User: The target is a bacterial YncE family protein, with this sequence: MLLAFMPVATAQAKVDWEVSSAVQLDETPIDIAQTQGGDLTFLLTDEAKVVIYSAAGKIVGTIPVDPSVTDIAVSAKGEQLYLINSKRKTLQTVDINFIVEINAGDSPFLGPAGAKVVLAVFSDFQ
The starting binder is a nanobody: EVQLVESGGGLVQAGGSLRLSCVASGITIDDYSMAWYRQPPGNERDWVATIHEDDTKYADSVKGRFTVSRDNAKNTLYLQMNSLEPEDTATYYCWDYWNMIWGQGTLVTVSS
How does it sit on the target?

Reply: The structures and binding effects here all come from computation, and none is an experimental finding. Numbering runs sequentially along each chain, not by an antibody scheme.

The nanobody wraps around the target's Pro64 to Pro67 stretch. Its framework residues Tyr37 and Trp102, with Trp95 of CDR3, rest on Pro64, while framework Trp47 meets Pro67, Glu47 and Ala48. CDR1 and CDR2 face target loops bearing Asp66, Lys87 and Arg88, and CDR3 reaches the strand carrying Thr90, Gln92 and Val94.

User: What does T50K/H52D/M100L do to the binder?

Reply: In CDR2, Thr50 lies against the target's Pro67 and His52 packs against and hydrogen-bonds to Arg88, while Met100 of CDR3 touches Val94. Predicted binding is reduced, and the mutant has no reliable pose. Two new charges and a branched side chain arrive together, so the cause cannot be singled out.

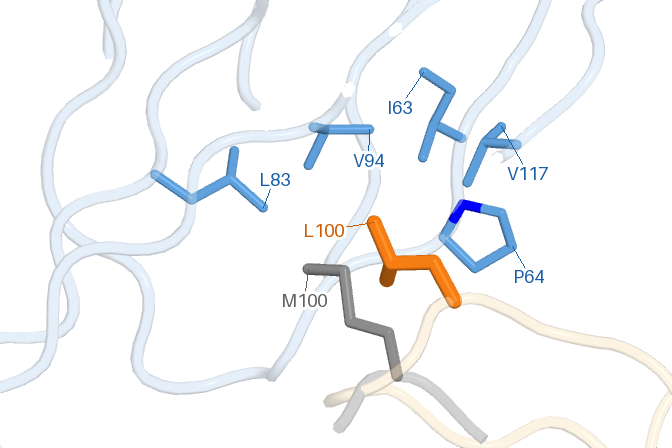
M100L near the target's Pro64, Leu83 and Val94, with the old side chain gray, the new one orange and target residues blue. Each close-up shows one of several predicted models, with close polar atoms joined by dashes; the text goes by what most predictions agree on, which may be fewer bonds.

User: What about T50M/K57S?

Reply: Both CDR2 residues, Thr50 and Lys57, rest on the target's Pro67. The pair is predicted to be tolerated, with no real gain, and is not kept. Met50 still covers Pro67, but Ser57 makes no lasting contact. The binder's Glu53 gains a salt bridge to Lys87, while its Tyr37 loses a hydrogen bond to the Ala48 backbone and Trp47 leaves Glu47 and Ala48. These changes may roughly cancel.

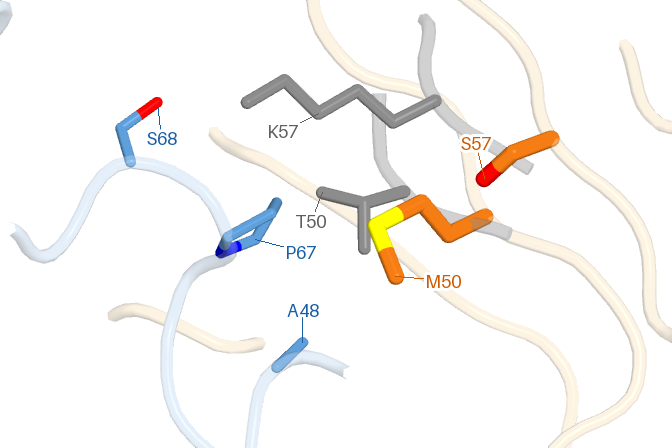
T50M/K57S with the target's Ala48, Pro67 and Ser68.

User: And Y97W, in CDR3?

Reply: Tyr97 lies along the target's Pro64, Val65, Asp66 and Pro67, and its backbone hydrogen-bonds to Gln92. Tryptophan is expected to reduce affinity, and its placement is uncertain. The larger double ring may not fit against this stretch.

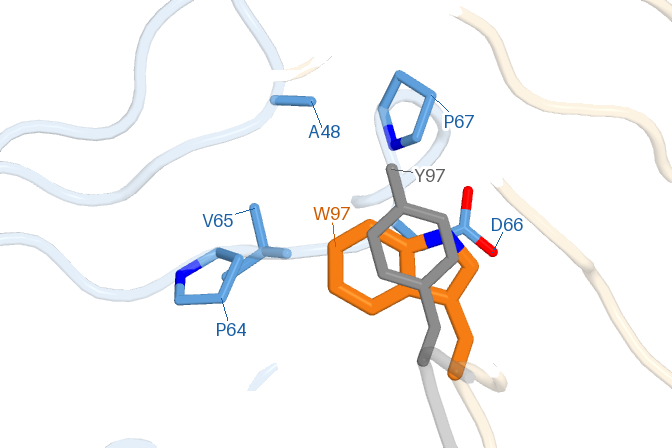
Y97W beside the target's Pro64 to Pro67 stretch.

User: How does S33K fare?

Reply: Ser33, in CDR1, hydrogen-bonds to the target's Asp66 and Arg88. The mutant scores below the starting design and finds no convincing pose. Lysine could in principle pair with Asp66, but it is probably too long for the space and brings positive charge near Arg88.

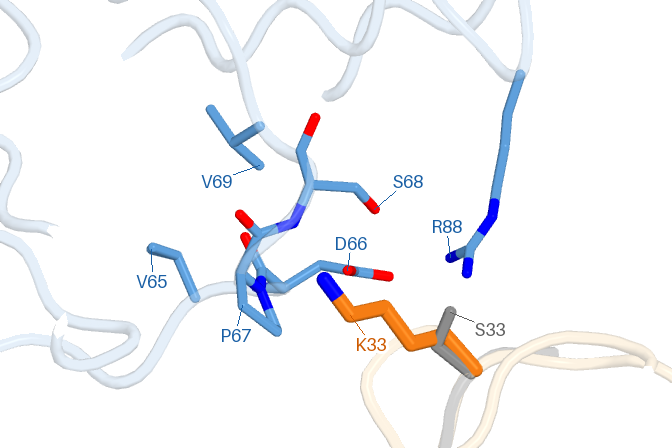
S33K overlaid on the earlier design's pose, near the target's Asp66 and Arg88.

User: What about S33L at the same position?

Reply: This again removes the serine hydroxyl that bonds to the target's Asp66 and Arg88. It is predicted to be damaging, with no dependable pose. Leucine's side chain cannot hydrogen-bond and likely crowds two charged groups with nonpolar bulk.

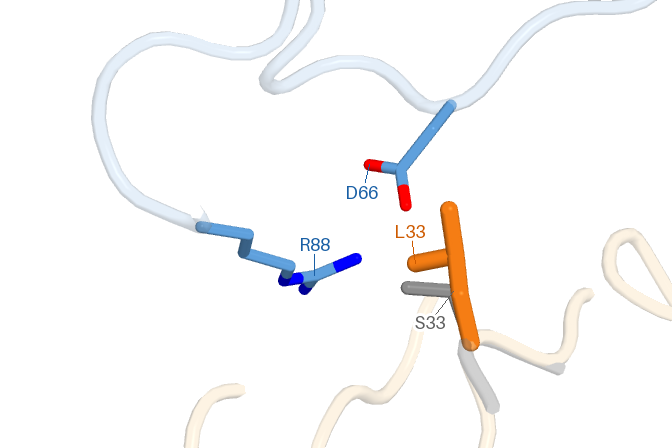
S33L superimposed on the earlier design's pose, with the target's Asp66 and Arg88.

User: What happens with W95Y/Y97R?

Reply: Trp95 sits on the target's Pro64, and Tyr97 runs from there to Pro67. The mutant is predicted to bind worse, and its position is unresolved. A smaller ring on Pro64 or a long, charged side chain at 97 could each be responsible.

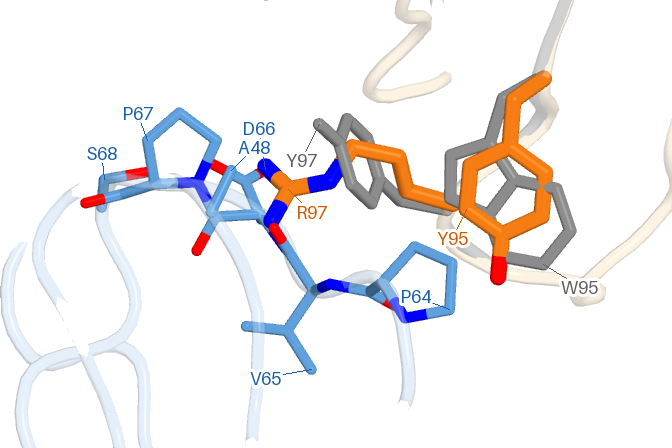
W95Y/Y97R laid onto the earlier design's pose, along the target's Pro64 to Ser68.

User: And T28I/H52Y/T56I?

Reply: Thr28 in CDR1 and Thr56 in CDR2 have no consistent target contact, while His52 packs against and bonds to the target's Arg88. Predicted binding is essentially unchanged, so the starting design stays. Neither isoleucine engages the target. Tyr52 packs on Arg88 without the hydrogen bond, which suggests that an aromatic face is enough there.

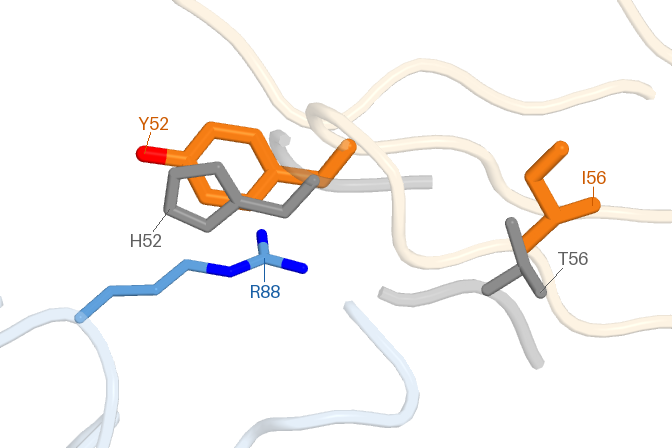
H52Y and T56I with the target's Arg88.

User: What does T50W do?

Reply: Thr50 touches only the target's Pro67. The mutant scores about level with the starting design and is not carried forward. Trp50 spreads over Asp66, Pro67 and Ser68 and hydrogen-bonds to Asp66, but the binder's Asp55 loses its salt bridge to Lys87. There seems to be room for bulk, though more contact brings no predicted benefit.

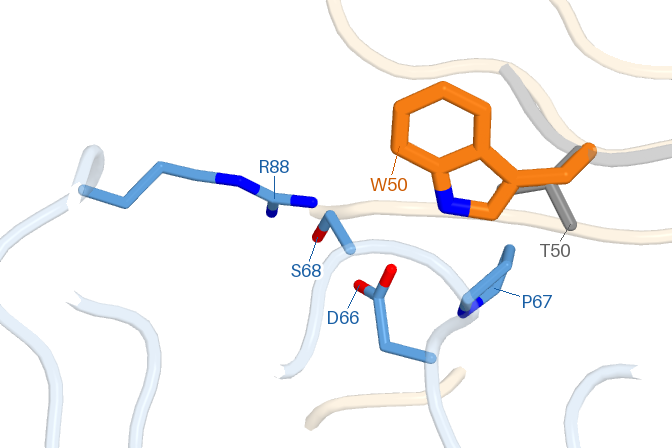
T50W with the target's Asp66, Pro67, Ser68 and Arg88.

User: How about H52Y/K57R?

Reply: His52 contacts the target's Arg88, and Lys57 leans on Pro67. The pair is expected to enhance affinity, and it becomes the best design so far. Tyr52 packs on Arg88, while Arg57 lies over Pro67 and Ser68 and hydrogen-bonds to the Pro67 backbone. The binder's Asp55 loses its bridge to Lys87.

H52Y appeared earlier in a neutral mutant, so arginine, with its broad hydrogen-bonding tip, is the likelier contributor. No mutant isolates it, however.

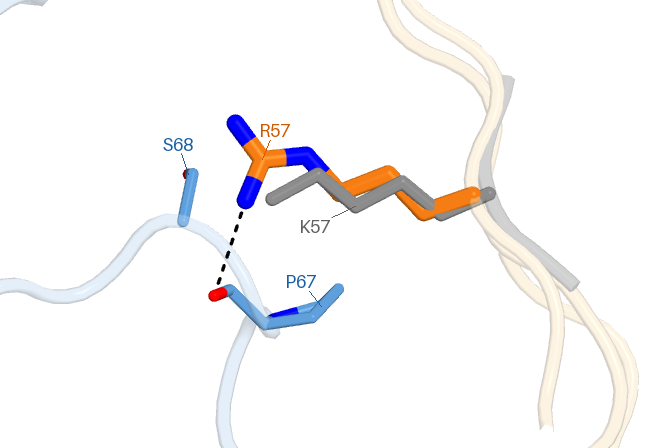
K57R with the target's Pro67 and Ser68.

User: On that design, what does S33Q/Y97I do?

Reply: Here Ser33 bonds only to the target's Asp66, and Tyr97 covers Val65 to Pro67 while its backbone bonds to Gln92. Predicted binding is sharply reduced, and no credible pose emerges. Glutamine may be too long at 33, or branched, nonpolar isoleucine may sit badly beside Asp66.

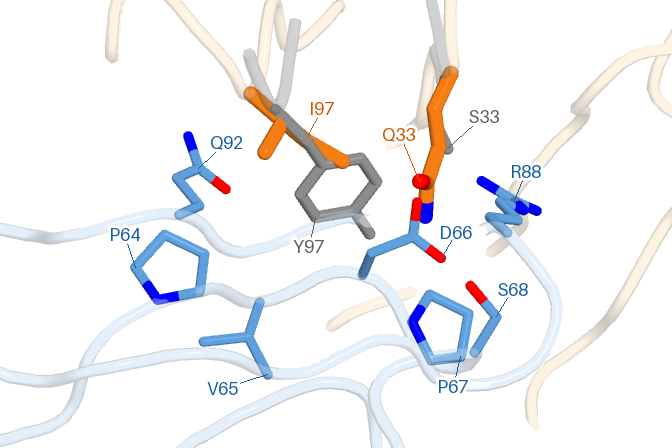
S33Q/Y97I placed on the earlier design's pose, near the target's Val65, Asp66, Pro67 and Arg88.

User: And Y97N?

Reply: It replaces the same ring lying over the target's Val65, Asp66 and Pro67. The mutation is predicted to be advantageous and joins H52Y/K57R in the best design so far. Asn97 gives up Val65 and Pro67 but still packs on Asp66, now hydrogen-bonds to its backbone, and keeps the link to Gln92. A compact amide that pairs with the target's main chain appears to be worth more than broad ring contact.

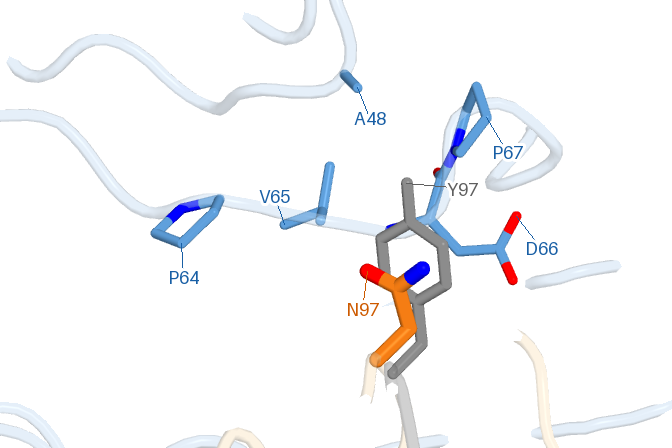
Y97N with the target's Pro64, Val65, Asp66 and Pro67.

User: What comes of D30A/D55E/A59F?

Reply: Asp30 in CDR1 has no regular target contact. In CDR2, Asp55 only grazes the target's Arg88, and Ala59 just brushes Glu47. Predicted binding is improved, and all three mutations pass into the best design so far. Glu55 forms a salt bridge with Arg88, Phe59 packs against Glu47, and Ala30 stays out of contact. The longer side chains plausibly close gaps at the interface's rim, though the credit cannot be divided.

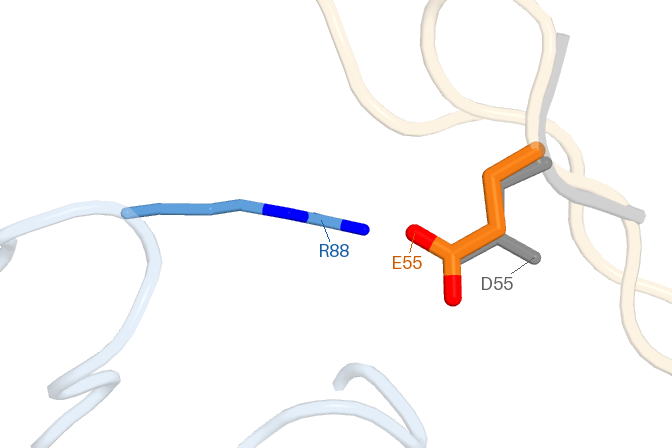
D55E with the target's Arg88.

User: What about N97S?

Reply: Asn97 packs on the target's Asp66 and bonds to its backbone, with a main-chain link to Gln92. The mutant scores far below the best design so far. Yet Ser97 still touches and hydrogen-bonds to Asp66, the Gln92 link survives, and the binder's Tyr37 gains a bond to the Val65 backbone. Serine may be too short to reproduce asparagine's bond to the Asp66 backbone, but the contacts do not explain so large a drop.

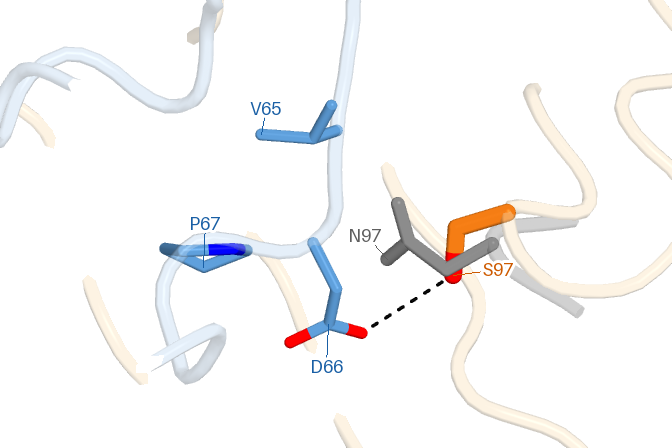
N97S with the target's Val65, Asp66 and Pro67.

User: And S33A/R57S/N97K?

Reply: Ser33 bonds to the target's Asp66, Arg57 holds Pro67 and Ser68, and Asn97 bonds to the Asp66 backbone and Gln92. The combination is predicted to be severely damaging, leaving no trustworthy pose. It changes three side chains that hydrogen-bond to the same loop, so none can be blamed individually.

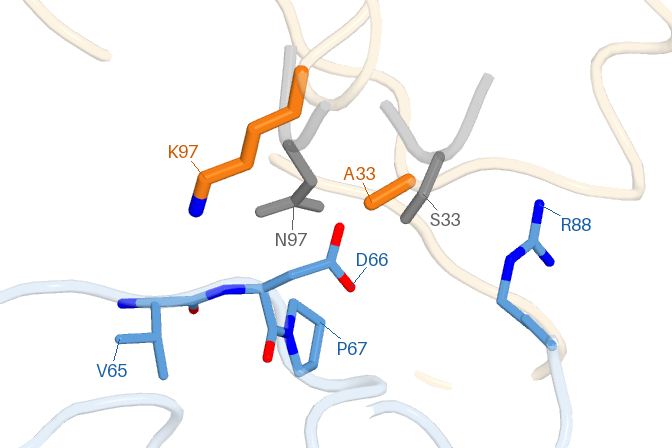
S33A and N97K with the target's Val65, Asp66, Pro67 and Arg88.

User: What does M100L do on its own?

Reply: Met100 rests against the target's Val94. The mutant is predicted to bind much worse. Leu100 loses Val94 and only skims Gln92 and Val121. Both side chains are hydrophobic, but methionine's longer, flexible, unbranched chain probably reaches where leucine cannot. This may also have contributed to the result for T50K/H52D/M100L.

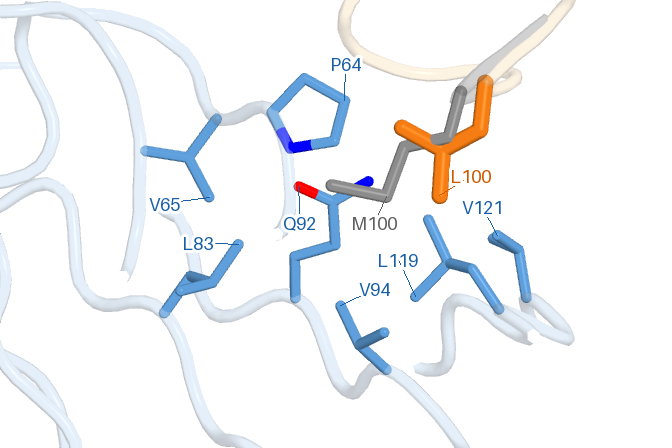
M100L among the target's Gln92, Val94 and Val121.

User: How does S33D fare?

Reply: Ser33 supplies a hydrogen bond to the target's Asp66. Aspartate is expected to reduce affinity greatly, and the pose becomes unreliable. It likely sets one negative charge against another while removing the hydroxyl donor.

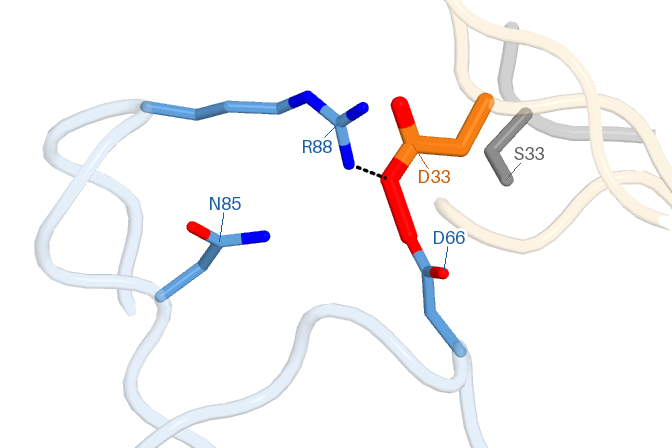
S33D with the target's Asp66, Asn85 and Arg88.

User: And S33Q/R57H?

Reply: Ser33 bonds to the target's Asp66, while Arg57 covers Pro67 and Ser68 and bonds to the Pro67 backbone. Predicted binding is heavily reduced, with no well-defined pose. Histidine may lack arginine's reach, and glutamine may overfill position 33. Both mutants containing S33Q fare poorly in the predictions, but each carries another mutation.

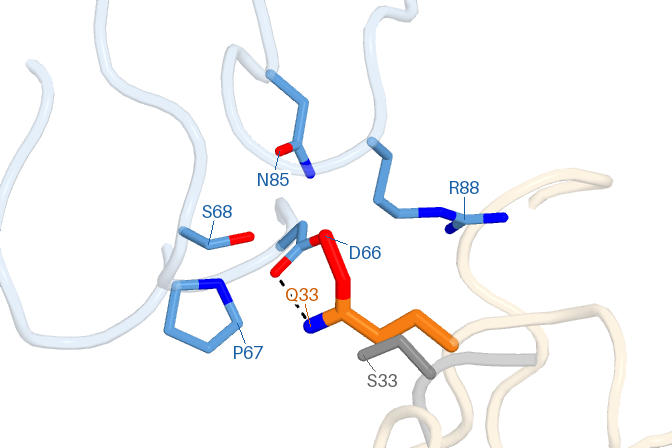
S33Q with the target's Asp66, Pro67, Ser68 and Arg88.

User: Which design is best overall?

Reply: The one carrying D30A/H52Y/D55E/K57R/A59F/Y97N is predicted to bind far better than the starting design, although its modelled interface is only moderately confident.

Its sequence is: EVQLVESGGGLVQAGGSLRLSCVASGITIADYSMAWYRQPPGNERDWVATIYEDETRYFDSVKGRFTVSRDNAKNTLYLQMNSLEPEDTATYYCWDNWNMIWGQGTLVTVSS

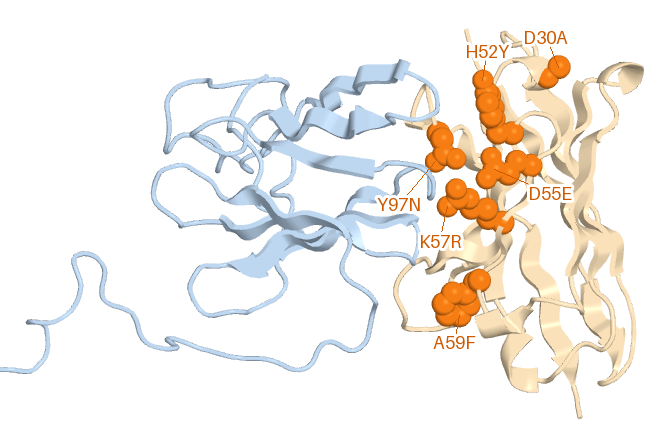
The whole final complex, with the target pale blue, the binder pale orange and side chains that differ from the start as orange spheres.

User: So what does this target want from a binder?

Reply: The predictions favor precisely sized hydrogen-bonding side chains around the target's Asp66 to Ser68 loop. On the binder, that means serine at 33 for Asp66, asparagine at 97 for the Asp66 backbone, and probably arginine at 57 for Pro67 and Ser68.

Nonpolar contacts surround these. Methionine at 100 reaches the target's Val94. The binder's Tyr37, Trp95 and Trp102 cover Pro64, Trp47 meets Glu47, Ala48 and Pro67, and Trp98 lies on Thr90 and Gln92, though none of these aromatics is tested alone. At the rim, the favored design offers Arg88 a tyrosine at 52 and a glutamate at 55, and Glu47 a phenylalanine at 59, all gained in combinations. Position 50 accepts threonine, methionine or tryptophan without a clear preference.

The predictions argue against larger or charged residues at 33, tryptophan or serine at 97, and leucine at 100. Arginine, lysine and isoleucine at 97 are also suspect, but appear only alongside other mutations. At this site, the models reward the fit of a side chain more than the amount of surface it touches.